Side-chain changes in a nanobody against an OsmC-like protein

The target is a bacterial OsmC-like protein: MPAIFGEVVSSVADIVSVMKKHGDAVRGTYRARYHFDTESSGYYTTPILERPASMQANEPGVVYPWEQIFTAAAVCAGSDYPMLAAHEGIDLQSIDFVVEGVFDPRGEFDEMDGLEAPVDARHCFLSLHLCATLRSSASLVALEKLHERAIAYNMVLGALRGIPMTSELVVSLGMKDGSTLRDPSPLDRPWTRRASLPQM

The starting nanobody, numbered sequentially along its chain: EVQLVESGGGVVQPGGSLRLSCVASRIISSLNIMAWYRQTPGNQRDWLATILQAGATDYADSVKGRFTVSRDNAKNTVYLQMNSLRPEDTALYYCRDLFIMYWGQGTLVTVSS

All structures and binding outcomes here are computed, and none has been measured.

The first candidate changes S30->A in CDR1, where the serine only grazes target T29, Y30 and E67. Which is predicted to bind more tightly, the candidate or the starting design? Neither; they look equivalent. Alanine still brushes T29 and Y30, so the hydroxyl probably contributes little here. The starting design remains the incumbent.

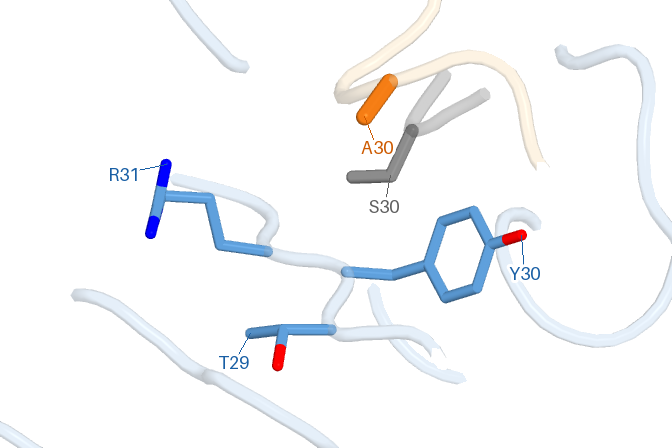
S30->A beside target T29, Y30 and R31, with the old side chain gray, the new one orange and the target blue. Here and below, any dashes link polar atoms that lie close in one sampled model; the text follows the consensus of the predictions, so the two can differ.

In CDR2, L52 rests against target H22, A25 and V26. Where does L52->T land relative to the incumbent? On par, by prediction, and the incumbent stays. Threonine gives up V26 but hydrogen-bonds to the A25 backbone, perhaps an even trade, although hydrogen bonds to target S11 and D14 disappear elsewhere.

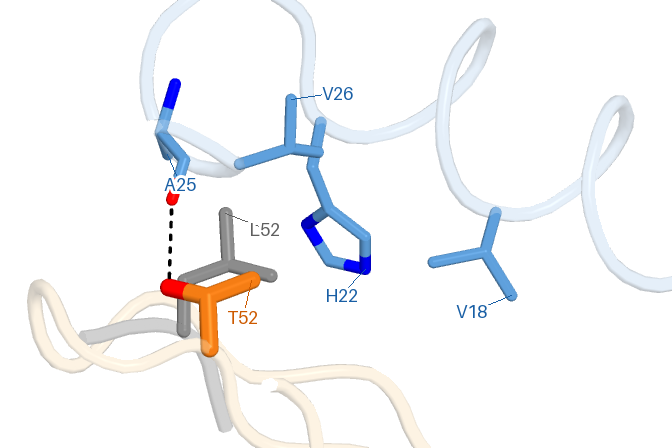
L52->T among target V18, H22, A25 and V26.

I100 in CDR3 leans on target Y64. What does I100->P do to predicted binding? It leaves it about unchanged, and is not kept. Proline's ring also meets Y64, apparently replacing isoleucine's nonpolar contact well enough.

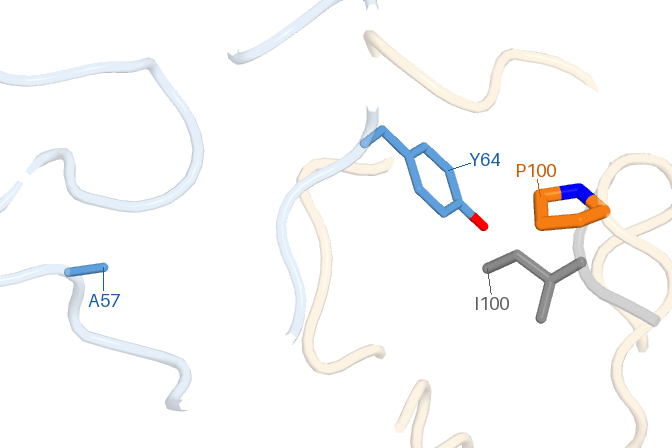
I100->P near target A57 and Y64.

Now take I28->R in CDR1 with Q53->T in CDR2. I28 touches target P47, while Q53 lies against target G28 and hydrogen-bonds to the T29 backbone. Which should bind more tightly, candidate or incumbent? The model favors the incumbent. The candidate has no reliable docking arrangement. A charge replacing a nonpolar contact, or a threonine too short to reach T29, could be responsible.

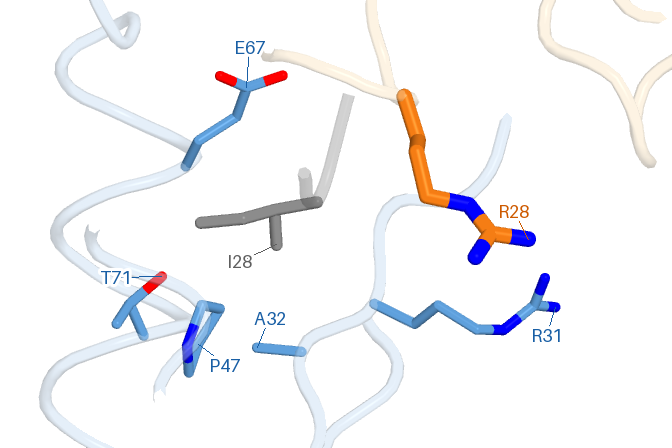
I28->R overlaid on the earlier pose, near target R31, P47 and E67.

Return to binder S30, with its faint contacts to target T29, Y30 and E67. Where does S30->N land? Level with the incumbent in the prediction, so it is set aside. Asparagine touches Y30 and hydrogen-bonds to the T29 backbone, while its own backbone bonds to E67. The contacts do not explain why these additions bring no gain.

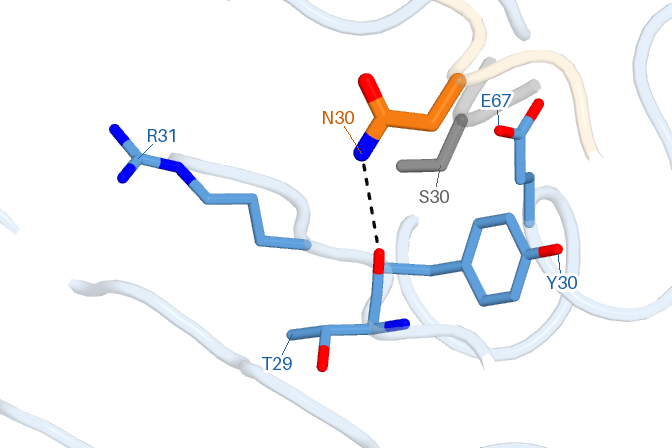
S30->N beside target T29, Y30, R31 and E67.

Consider I28->E with D58->Y. I28 contacts target P47, and D58 in CDR2 forms a salt bridge with target K21. How does predicted binding respond? It is greatly impaired, with no dependable placement for the nanobody. Tyrosine cannot keep the salt bridge, and position 28 may again dislike a charge, but neither change is tested alone.

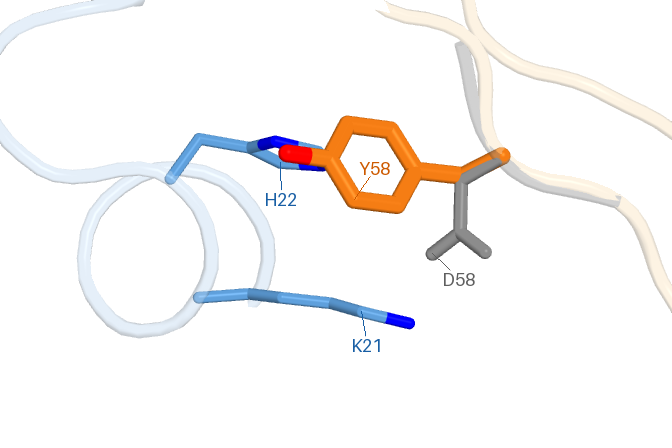
D58->Y overlaid on the earlier pose, beside target K21 and H22.

In CDR3, F99->Y comes with I100->R. F99 nestles among target I15, M19, W66, P105 and F109, and I100 touches Y64. Which design is the tighter predicted binder? The candidate, which becomes the incumbent. Y99 retains most of that nonpolar setting and hydrogen-bonds to target E108; R100 keeps Y64 and adds a salt bridge to E67. Both plausibly help by pairing with acidic groups while preserving packing, though their shares are unknown.

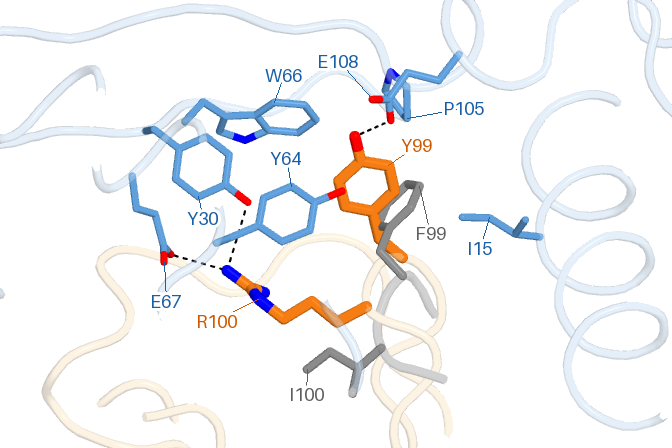
F99->Y and I100->R among target I15, Y64, W66, E67, P105 and E108.

Binder L52 still sits against target H22, A25 and V26. Where does L52->Y land? Far below the incumbent in the prediction, without a trustworthy pose. Since the smaller threonine is tolerated, the ring is probably too bulky for this spot on the helix.

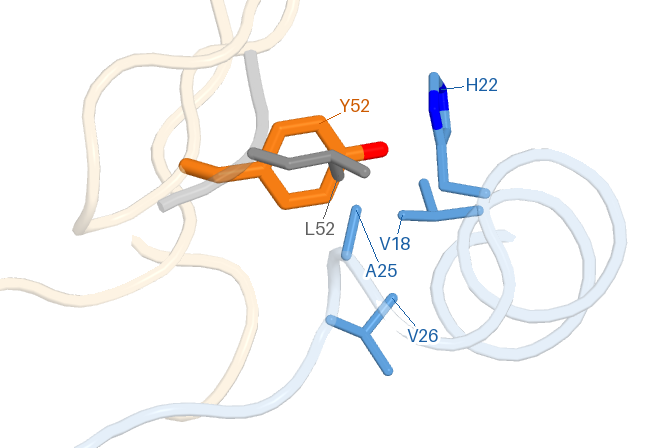
L52->Y beside target V18, H22, A25 and V26.

Binder Y99 contacts target I15, W66, F103, P105, E108 and F109, hydrogen-bonding to E108. What is the predicted effect of Y99->R? Severely impaired binding. Arginine forms a salt bridge with E108 but keeps only W66 among the nonpolar partners. Charge pairing apparently cannot replace an aromatic ring in this pocket.

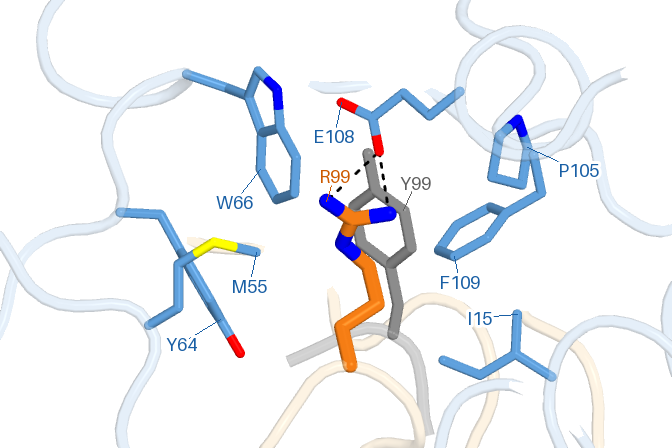
Y99->R among target I15, W66, P105, E108 and F109.

Try L98->S with Y99->S in CDR3, where L98 touches target I15 and Y99 fills that same pocket. Which is expected to bind more tightly? The incumbent, by a wide margin. The model cannot place this candidate with confidence. Two small polar side chains presumably leave the hydrophobic surface uncovered.

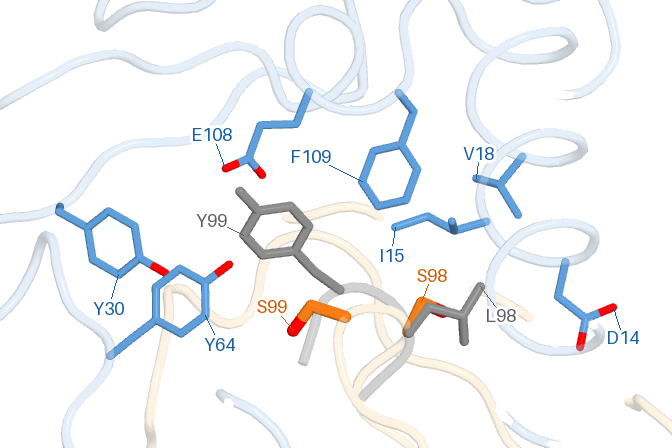
L98->S and Y99->S overlaid on the earlier pose, near target I15, V18, E108 and F109.

Next come I27->W in CDR1 and A54->V in CDR2. I27 only skims target P47, L49 and V63, and A54 skims A25. Where does the pair land? Above the incumbent in the prediction, and both changes carry forward. W27 lies against target P47 and R51, and V54 against A25. Larger side chains seem to close gaps, though either could supply the gain.

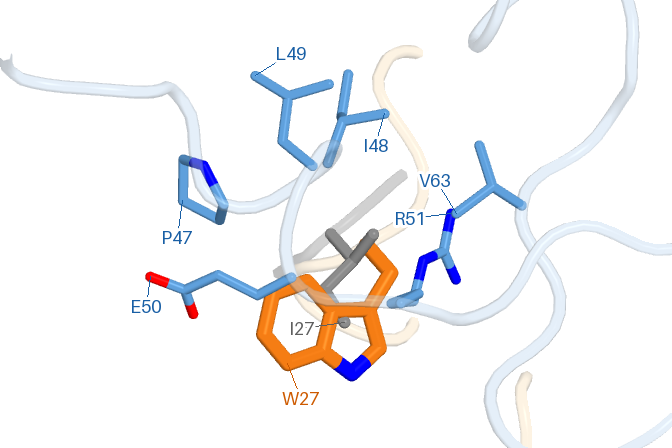
I27->W near target P47, L49, E50, R51 and V63.

N32 in CDR1 hydrogen-bonds to the backbone of target V26 and touches F103. What does N32->Y do to predicted binding? It improves it, giving a new incumbent. Tyrosine keeps the V26 bond, contacts V26, Y64, W66, F103 and P105, and bonds to Y64 through its backbone. The ring likely fills an aromatic hollow while the hydroxyl takes over asparagine's polar role.

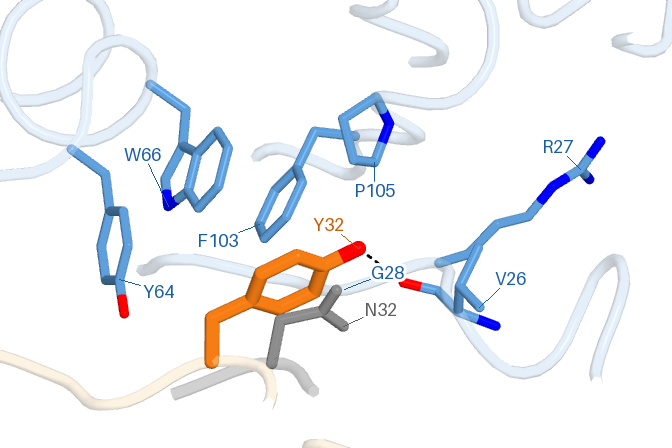
N32->Y among target V26, Y64, W66, F103 and P105.

Now pair Y32->K with R100->K. Y32 occupies that hollow, while R100 touches target Y64, hydrogen-bonds to the V62 backbone and forms a salt bridge with E67. Which design does the prediction favor for binding? The incumbent, by far. K32 reaches only F103; K100 keeps Y64 and E67 but loses V62. The missing ring looks the likelier cause, although the changes are not separated.

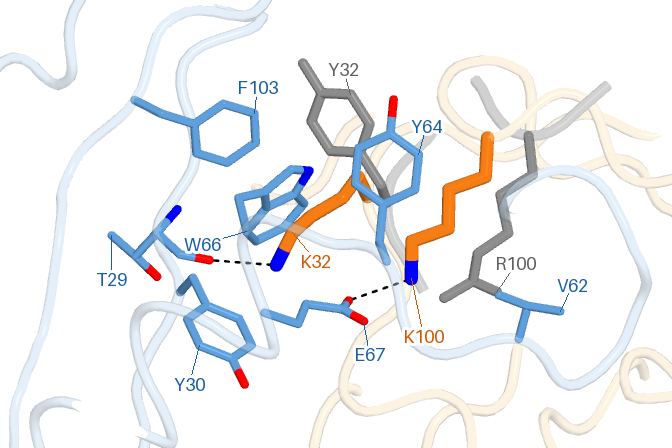
Y32->K and R100->K near target V62, Y64, W66, E67 and F103.

Take L52->I with R100->G. L52 meets target H22, A25 and V26, and R100 engages V62, Y64 and E67. Where does this candidate land? Its predicted binding falls far below the incumbent's. Isoleucine keeps leucine's partners, whereas glycine retains only a trace of Y64. That points tentatively to position 100, where glycine may also loosen the loop.

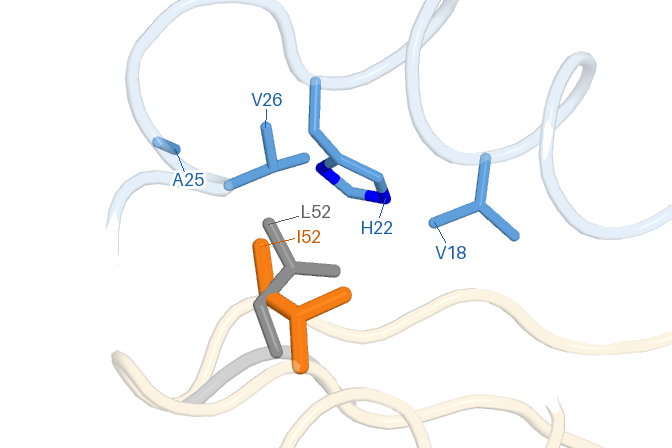
L52->I among target V18, H22, A25 and V26.

Consider L31->Y in CDR1 with L98->Y in CDR3. L31 hardly reaches target Y64, and L98 rests on I15. How does predicted binding fare? It is impaired, and the incumbent stands. Y31 remains peripheral, while Y98 spreads over target D14, I15 and V18. Binder Y32 loses its packing against V26 and binder I33 loses I15, suggesting that the added bulk displaces useful neighbors.

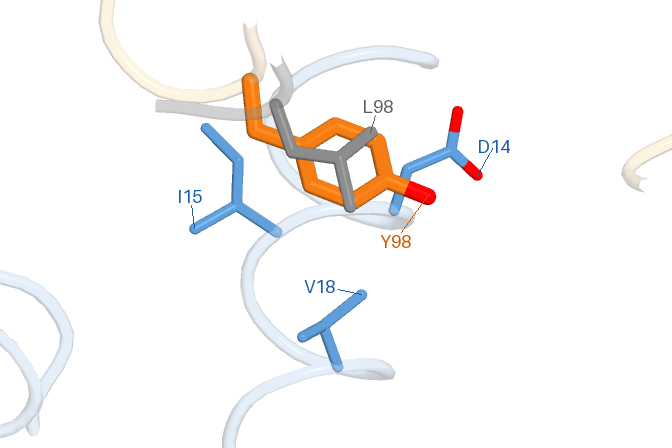
L98->Y beside target D14, I15 and V18.

The best design overall carries I27->W, N32->Y, A54->V, F99->Y and I100->R. It has a confidently modelled interface and is predicted to bind far better than the start: EVQLVESGGGVVQPGGSLRLSCVASRWISSLYIMAWYRQTPGNQRDWLATILQVGATDYADSVKGRFTVSRDNAKNTVYLQMNSLRPEDTALYYCRDLYRMYWGQGTLVTVSS

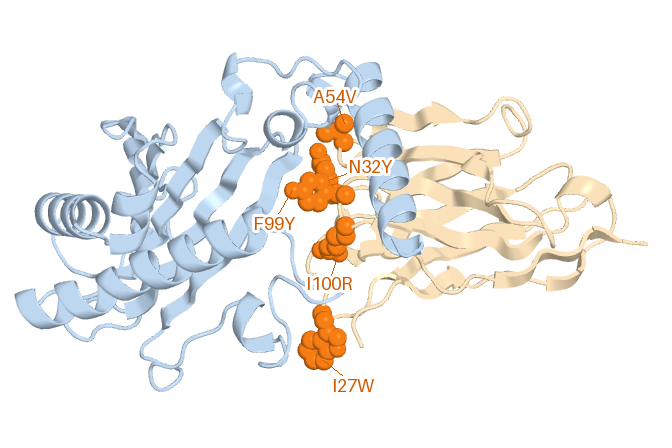
The final complex, with the target pale blue, the binder pale orange and the changed side chains as orange spheres.

What, then, does this target want? The predictions favor aromatic rings with hydrogen-bonding tips at binder positions 32 and 99, sharing target Y64, W66 and P105 and reaching the V26 backbone and E108 respectively. They favor arginine at 100 opposite target E67, and tryptophan at 27, which ends up against target E50, R51, P52 and M55, though each arrives with a companion change.

Along the target's helical surface from I15 to V26, moderate nonpolar side chains at binder positions 33, 52 and 98 appear to suit. Around them, binder D58 pairs with target K21, and binder R96 with target D14. Binder position 30 is tolerant of the small replacements tried.

The predictions argue against tyrosine at binder position 52 and arginine at 99. Less certainly, because the evidence comes from paired changes, they discourage charges at 28 and 32, serine or tyrosine at 98, serine at 99, glycine at 100 and giving up the aspartate at 58.